Swapping side chains on a minibinder for a bacterial GP-PDE domain-containing protein

The target is a bacterial GP-PDE domain-containing protein.

Target sequence: MISGVPAPGYSIEIKSDPALYGSHQPPPAKFVRIVIEAIDSLGLADRCIIQSFDPAVLEAVHAERPDISIAFLVENQDGWNENLKRLSFAPTIYSPWFGLIDANDVKLLHEKNVEVVVWTVNEETDIRKVIALGVDGIISDYPDRVIRLLEEN

Starting binder sequence: RPIRVFIPPDDEDEDVDDDAENGVISISLDLDDDGNLRVIVRRFGGDPEEAEALAEAFRRAARRQ

Computed backbone of the complex, before any changes:
């Protein structure tokens, strides 16, 4: 019924630090291959979103499996346009901290066929605010709270 | 269009309701101080056996690399 990633589903964050490549963590391509092998071993690829703050991780997913949905997690204040330039392709989802985005940003991202999923939205007033912005998803420590508030609309 | 609901993939241990209708599973993949893969699962509903199978698949794939 919902286009894109089905619900219920899996959100998989690959935590990666460029300073640690090759010494304390695998390079992005190897890390991503581990993740994709696991997803494929259970046939879950169409039920997964792979997310990361690290553009190199997202590039590696796209290079190996462009069919897998990805989310670009963002915490900096550079704006969606500058952040999207850090990728060679348009991500499925732009996923900023909720304080970094307004209704005009959501509108413009939608015009580029990029979904918007914000994090981490816990307070009821903030949840109502992001619903009103027209976001496509809400990451919350209190998913039951989000569900109740969505049902009121 | 319905808004999708997710949970963060943070380090918190999290008890969640076993409500299959609201299945949302979040997995965090990181390396511990020894360079071993750390798999952290937070679950709000969904199939706990499938989530554990996926976590084990991550660990197995990491051992092969």
């Amino acid at each position: 019924m919902i286009s894109g990633v089905p619900a219920p589903g899996y959100s998989i964050e690959i935590k990666s630090d460029p300073a640690l490549y090759g010494s304390h963590q695998p390079p992005p391509a190897k890390f991503v291959r581990i993740v994709i092998e696991a997803i494929d071993s259970l046939g879950l690829a169409d039920r997964c979103i792979i997310q990361s703050f690290d553009p190199a991780v997202l590039e590696a997913v796209h290079a190996e499996r462009p069919d897998i949905s990805i989310a670009f997690l963002v915490e900096n204040q550079d704006g969606w346009n500058e952040n999207l330039k850090r990728l060679s392709f348009a991500p499925t989802i732009y996923s900023p901290w909720f304080g970094l985005i307004d209704a005009n940003d959501v509108k413009l991202l939608h015009e580029k066929n990029v979904e918007v999923v914000v994090w981490t939205v816990n307070e009821e007033t903030d949840i109502r605010k992001v619903i009103a912005l027209g976001v496509d998803g809400i990451i919350s420590d209190y998913p039951d709270r989000v569900i109740r508030l969505l049902e009121e609309n | 269009r319905p808004i999708r609901v997710f949970i963060p993939p943070d380090d918190e241990d999290e008890d969640v309701d076993d409500d299959a209708e609201n299945g949302v599973i979040s997995i965090s993949l990181d390396l511990d101080d020894d360079g071993n893969l750390r798999v952290i699962v937070r679950r709000f509903g969904g199939d706990p056996e499938e989530a554990e199978a996926l976590a084990e698949a991550f660990r197995r794939a990491a051992r092969r690399q």

The structures and binding effects described here may be plausible, but all are computed predictions rather than measurements.

Problem: What is the expected binding outcome of the binder swaps Arg1Tyr/Leu54Phe, with the starting design as the current lead?

Solution: Binding is likely impaired, so the candidate is dropped. Tyr1 gives up the salt bridge to target Asp136. On the helix, Phe54 newly reaches target Ile12, Ile39 and Cys48 but leaves Ala38. The lost charge pair or the bulkier ring could be responsible.

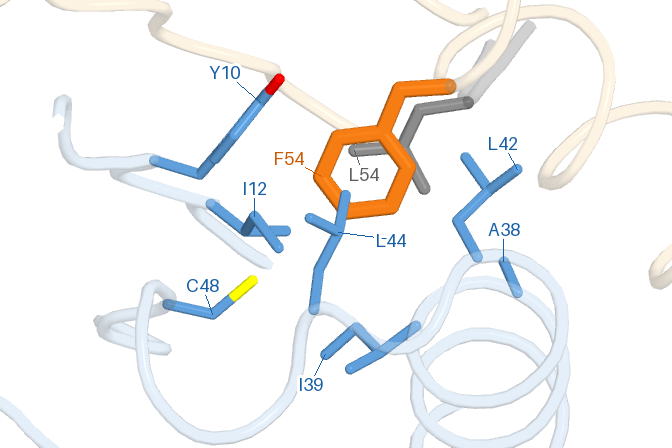
Leu54Phe near target Tyr10, Ile12, Leu42 and Leu44, with the old side chain gray, the new one orange and target residues blue. The close-ups each come from a single predicted structure, whose polar contacts are dashed; the description keeps to bonds found in a majority of the models.

Problem: Would an Ile27Glu/Leu31Val variant lose grip on the target?

Solution: Yes, its predicted grip loosens sharply, and it is discarded. Ile27, on the binder's second strand, touches target Tyr10 and forms backbone hydrogen bonds with Ser11 and Glu13. Glu27 holds none of these, and binder Ile25 comes unpaired too. The shorter Val31 keeps target Gln25 but loses Pro26. A charge beside greasy surface may disrupt the strand pairing, though the swaps aren't separated.

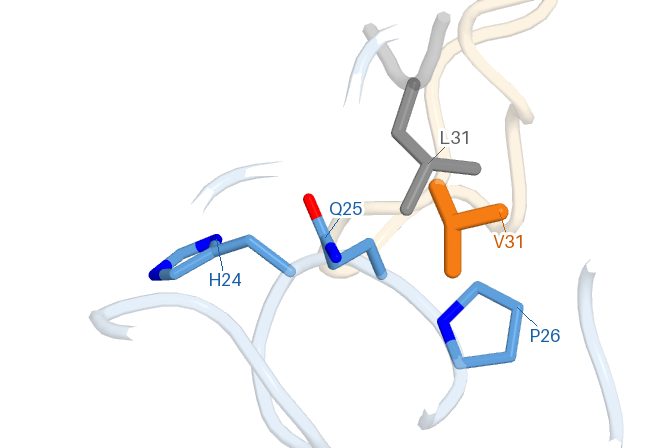
Leu31Val beside target His24, Gln25 and Pro26.

Problem: How does Ile3Ala/Ile27Leu change affinity?

Solution: It probably leaves it unchanged, and the current lead stays. Little Ala3 loses target Ile131, Gly137 and Leu150, keeping Ile138 and touching Asp136. Leu27 preserves the strand's hydrogen bonds and adds target Ile12. Either the large side chain at position 3 is dispensable or the leucine compensates.

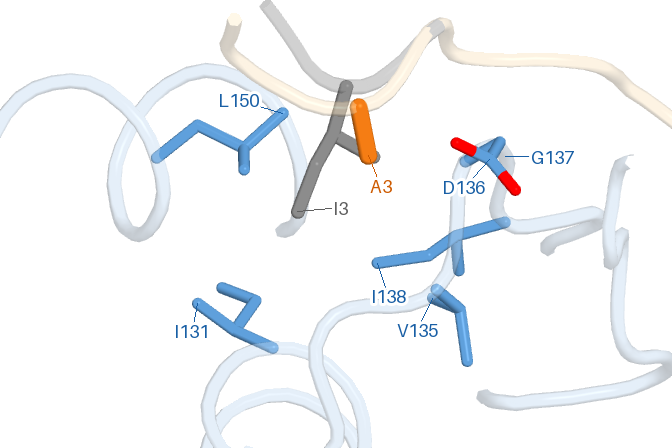
Ile3Ala among target Ile131, Asp136, Ile138 and Leu150.

Problem: How is Leu54Phe/Ala57Trp expected to bind relative to the current lead?

Solution: Likely more weakly, so neither swap is kept. Phe54 adds target Ile12 and Ile39, while Trp57 spreads from Ala38 to Ile34, Glu37 and Ser41, hydrogen-bonding to the serine. However, binder Ala61 loses target Ile34 and Glu37. Two big rings may prop the helix away from its seat.

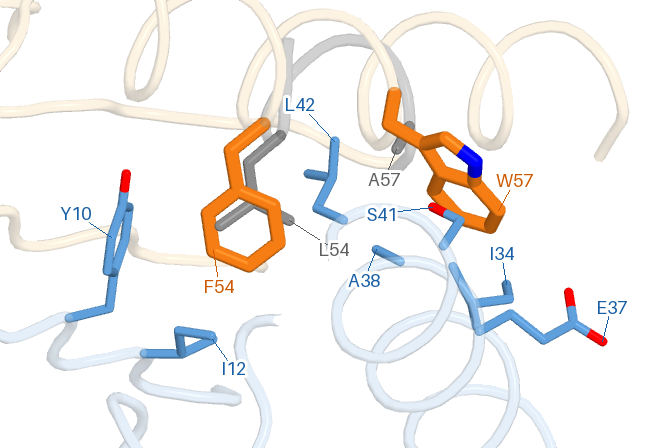
Leu54Phe/Ala57Trp against target Tyr10, Ile12, Ile34, Ala38 and Ser41.

Problem: Would Ile25Tyr loosen the binder's hold?

Solution: No, the modelled hold is about the same, and the current lead stands. Tyr25 repeats isoleucine's backbone bonds to target Gly9 and Ser11 and its contact with Tyr10. This strand position seems to work mainly through its backbone, leaving room for different side chains.

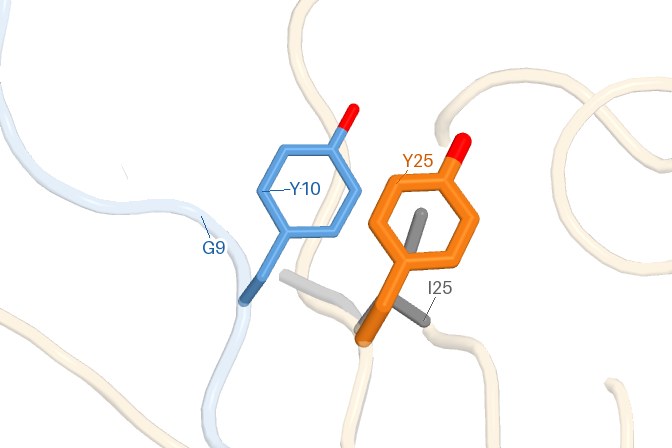
Ile25Tyr next to target Gly9 and Tyr10.

Problem: What does Leu29Trp/Glu50Val do to affinity?

Solution: It probably lowers it, and the pair is set aside. Leu29 nestles among target Ile12, Phe31 and Val35 while its backbone bonds to Glu13 and Lys15. Trp29 loses those bonds and lies against Gln25, Pro26, Phe31 and Ile34, suggesting it is too large for leucine's spot. On the helix, Val50 still touches target Tyr10 but cannot supply glutamate's hydrogen bond to it or salt bridge to Arg47. Either loss could matter.

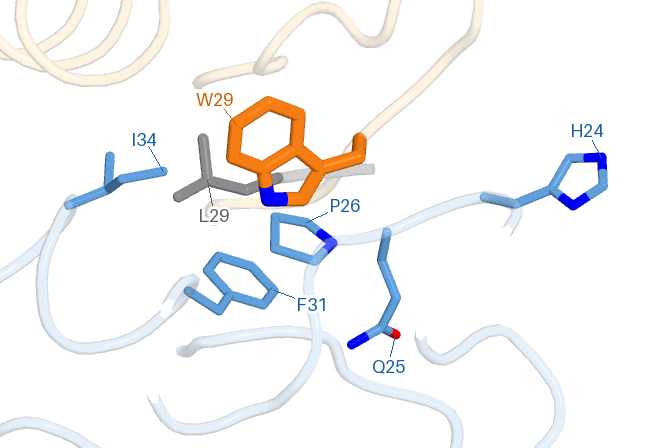
Leu29Trp near target Gln25, Pro26, Phe31 and Ile34, with the old binder laid onto the new pose.

Problem: What binding outcome is expected from Arg64Lys?

Solution: It is likely comparable to the current lead, which remains. Lysine preserves the salt bridge from the helix's end to target Glu37, so either positive side chain seems adequate. Binder Arg1 also loses its bridge to target Asp136, at no evident cost.

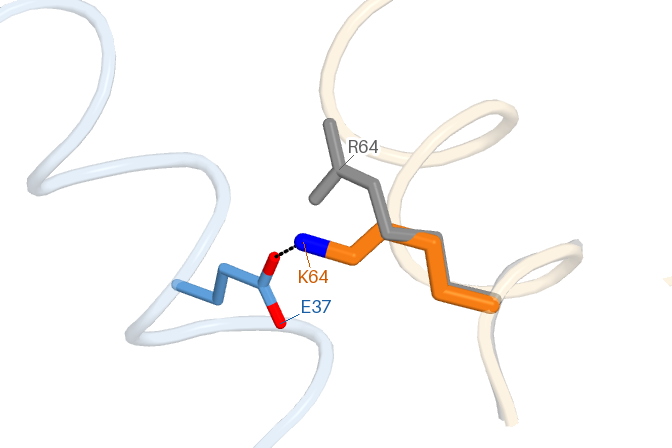
Arg64Lys facing target Glu37.

Problem: If Phe6Met/Ile27Arg were made, would it lose grip?

Solution: Yes, the computed grip loosens, so it goes no further. Phe6, on the first strand, fits against target Ile49, Val117 and Ile139. Met6 retains only Ile139 of these and loses the backbone bond to Ser140. Arg27 has no lasting hold on the target, binder Ile25 unpairs, and the pose shifts. This echoes Glu27 and hints that either charge is unwelcome there, although the missing aromatic ring may contribute.

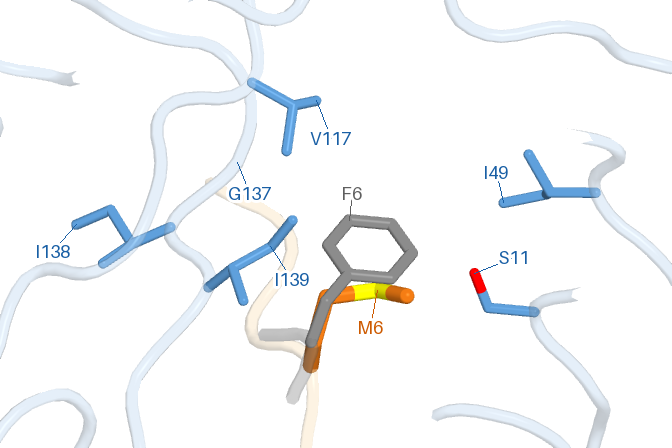
Phe6Met among target Ile49, Val117, Ile138 and Ile139.

Problem: How does Ile7Val affect affinity?

Solution: It probably raises it, and this candidate becomes the current lead. Both side chains rest against target Pro143, just past the first strand, so the local contact doesn't explain the gain. Elsewhere, binder Phe6 picks up target Ser11, binder Val16 reaches Pro143, and binder Ala51 makes a backbone hydrogen bond to Tyr10. A slightly smaller residue may let its neighbors settle closer.

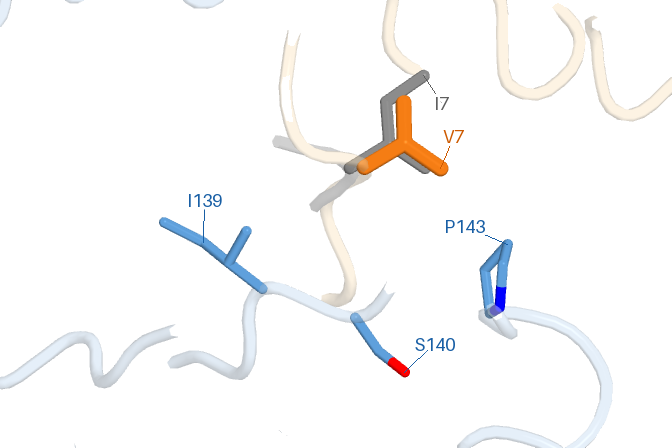
Ile7Val beside target Ile139, Ser140 and Pro143.

Problem: What is the expected outcome of adding Pro2Trp/Glu50Leu to the current lead?

Solution: Binding is likely much impaired, and both swaps are dropped. Trp2 only grazes target Asp136, as proline does. Leu50 stays against target Tyr10 but forfeits the hydrogen bond to it, the Leu44 contact and the Arg47 salt bridge. Both hydrophobic replacements for Glu50 thus appear in weaker candidates, which suggests its carboxylate matters, though each comes with another swap.

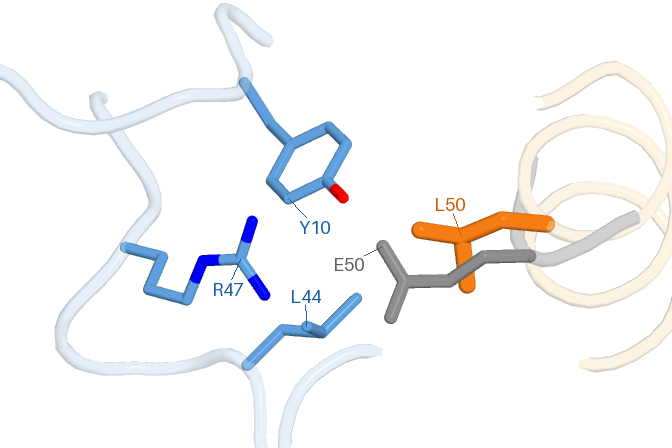
Glu50Leu near target Tyr10, Leu44 and Arg47.

Problem: Would an Asp33Leu variant lose its hold on the target?

Solution: No, its predicted hold stays about level, and it isn't adopted. Asp33, in a binder loop, just brushes target His24, whereas Leu33 lies along Gly22, Ser23, His24 and Gln25. That stretch is fairly polar and may offer a leucine little reward.

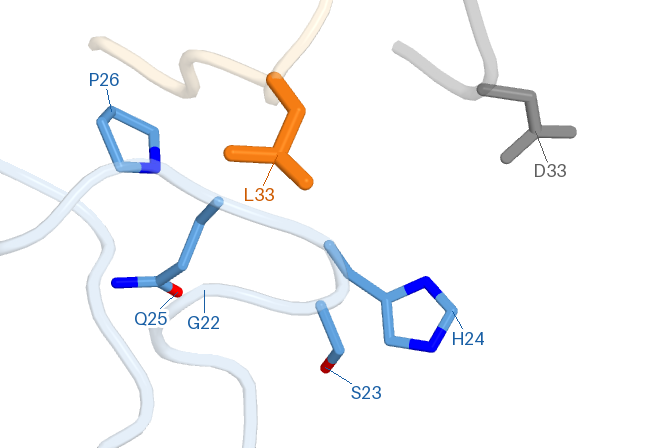
Asp33Leu along target Gly22 to Pro26, with the old binder laid onto the new pose.

Problem: How does Ile25Thr/Asp33Leu change affinity?

Solution: It probably raises it, and both swaps join Ile7Val in the current lead. Leu33 again covers target Gly22 through Gln25. Thr25, branched like isoleucine and well suited to a strand, keeps the bonds to target Gly9 and Ser11 and the Tyr10 contact. Binder Arg4 gains a salt bridge to target Glu115, while binder Arg42 loses its bridge to Asp141. Since Leu33 alone makes little difference, the gain appears to need Thr25, by itself or in combination, but its contacts don't show why.

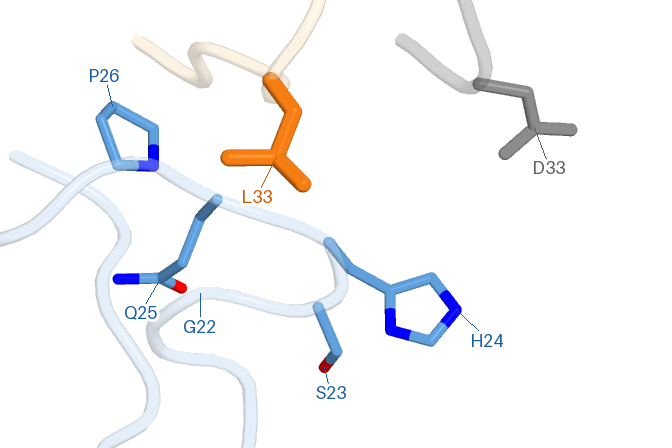
Asp33Leu beside target Gly22 to Pro26, with the old binder superimposed on the new pose.

Problem: How should Asp13Glu compare with the current lead in binding?

Solution: It is likely comparable, and is not kept. Binder Asp13 sits in a loop near the like-charged target Asp141. Glu13 escapes that encounter but finds no stable partner, so any repulsion relieved seems minor.

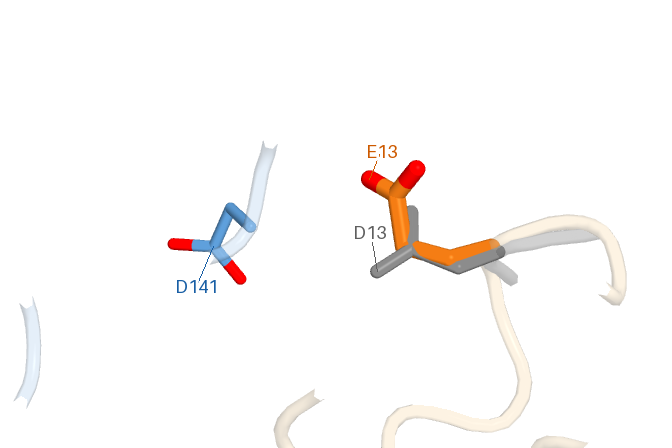
Asp13Glu near target Asp141.

Problem: Would Asp13Glu/Ala20Val weaken the grip?

Solution: No, the modelled grip stays much the same, as does the current lead. Glu13 again sits clear of target Asp141. Val20, like alanine, only skims target Ile147, so its extra hydrophobic bulk probably buries little surface.

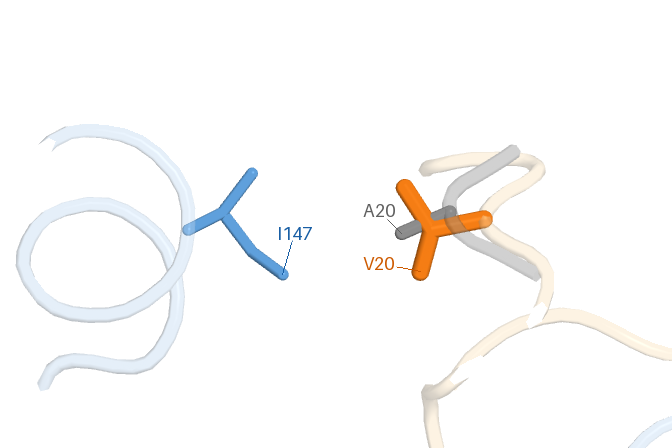
Ala20Val near target Ile147.

Problem: What happens to affinity with Asp11Ser/Glu49Ala?

Solution: Probably very little, and neither swap is carried forward. Neither original residue engages the target consistently. Ser11, in the binder's acidic loop, makes glancing contact with target Asp141, and Ala49 on the helix remains uninvolved. These charges appear peripheral to the interface.

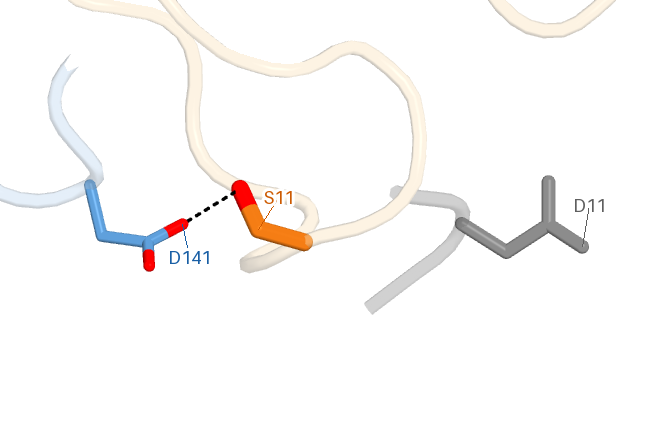
Asp11Ser near target Asp141, with the old binder laid onto the new pose.

Problem: What binding outcome is expected from Leu33Arg?

Solution: It likely matches the current lead, so leucine stays. Arg33 gives up target Gly22 and Gln25 but still touches Ser23 and His24, adding hydrogen bonds to their backbone. This loop seems to accept polar and greasy partners about equally.

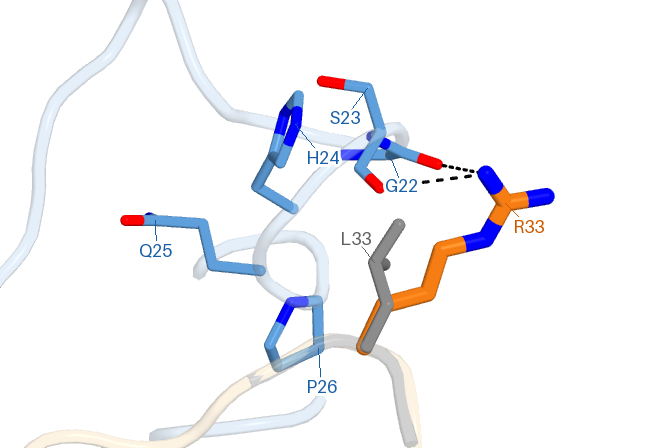
Leu33Arg along target Gly22, Ser23, His24 and Gln25.

Problem: Would a Val24Ile variant lose grip?

Solution: No, its computed grip is essentially unchanged, and valine is retained. Just before the second strand, Ile24 keeps valine's contacts with target Tyr10 and Ser11 and adds Gly9. One more carbon against a glycine probably buries too little to matter.

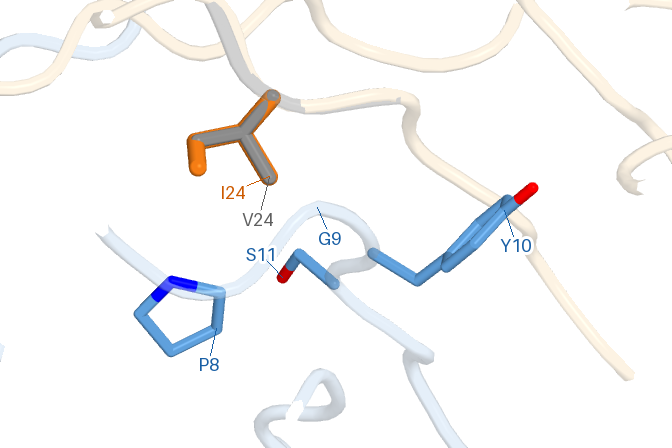
Val24Ile beside target Gly9, Tyr10 and Ser11.

Problem: How does Ile27Leu alone change affinity?

Solution: It probably leaves it as it is, and the current lead holds. Leu27 maintains the backbone bonds to target Ser11 and Glu13 and the Ile12 contact, adding Tyr10, while binder Leu37 loses target Phe31. Either aliphatic side chain appears to support the strand pairing.

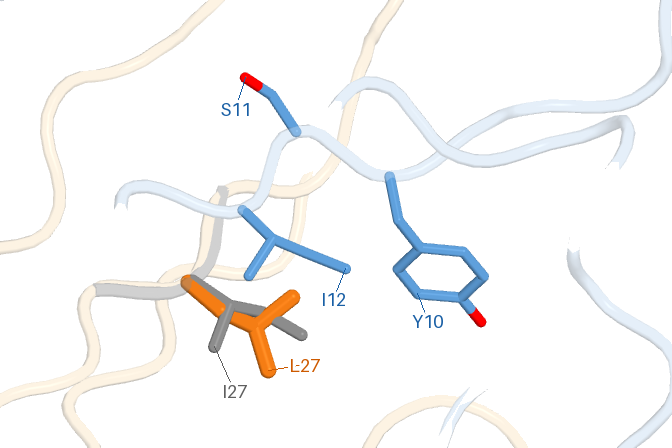
Ile27Leu against target Tyr10, Ser11 and Ile12.

Problem: How is Asp11Ser/Asp13Glu expected to bind relative to the current lead?

Solution: Likely about as well, so it isn't taken up. The binder's Ser11 now hydrogen-bonds to target Asp141, and its Glu13 lies against Asp141 and Tyr142. New contacts from a presumably flexible loop may barely repay the cost of holding it still.

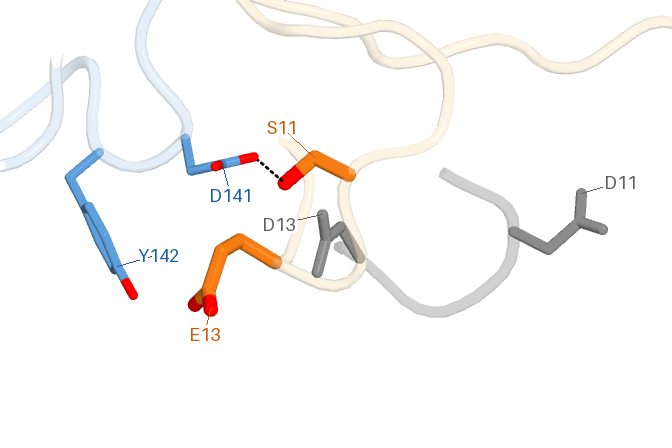
Asp11Ser/Asp13Glu beside target Asp141 and Tyr142.

The best design overall is Ile7Val/Ile25Thr/Asp33Leu. It is predicted to bind far better than the starting design, with a confidently modelled interface.

Final binder sequence: RPIRVFVPPDDEDEDVDDDAENGVTSISLDLDLDGNLRVIVRRFGGDPEEAEALAEAFRRAARRQ

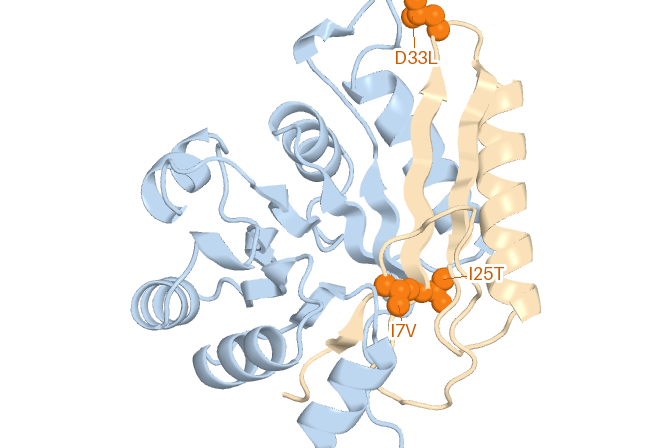
The whole final complex, with the target pale blue, the binder pale orange and the side chains that differ from the start as orange spheres.

The predictions favor a binder that pairs backbones with two stretches of this target. Binder Arg4 and Phe6 bond along target Asp136 to Ser140, with the phenylalanine ring against Ile49, Val117 and Ile139. Binder positions 25, 27 and 29 bond along target Gly9 to Lys15. They favor isoleucine or leucine at 27, leucine at 29, and threonine at 25 alongside Leu33. At position 7, valine is preferred to isoleucine against target Pro143.

On the helix, the favored design keeps Glu50 for target Tyr10 and Arg47, hydrophobic Leu54, Ala57 and Phe58 for the patch around Ile12, Ala38 and Leu42, and a positive residue at 64 for Glu37. The swaps tried at binder positions 11, 13, 20, 24 and 49 make little predicted difference.

The predictions argue against a charge at 27, a hydrophobic replacement for Glu50, methionine at 6, and bigger rings at 29, 54 or 57, though each of these warnings comes from paired swaps. They favor preserving the strand pairing and the helix's close fit over simply adding contacts.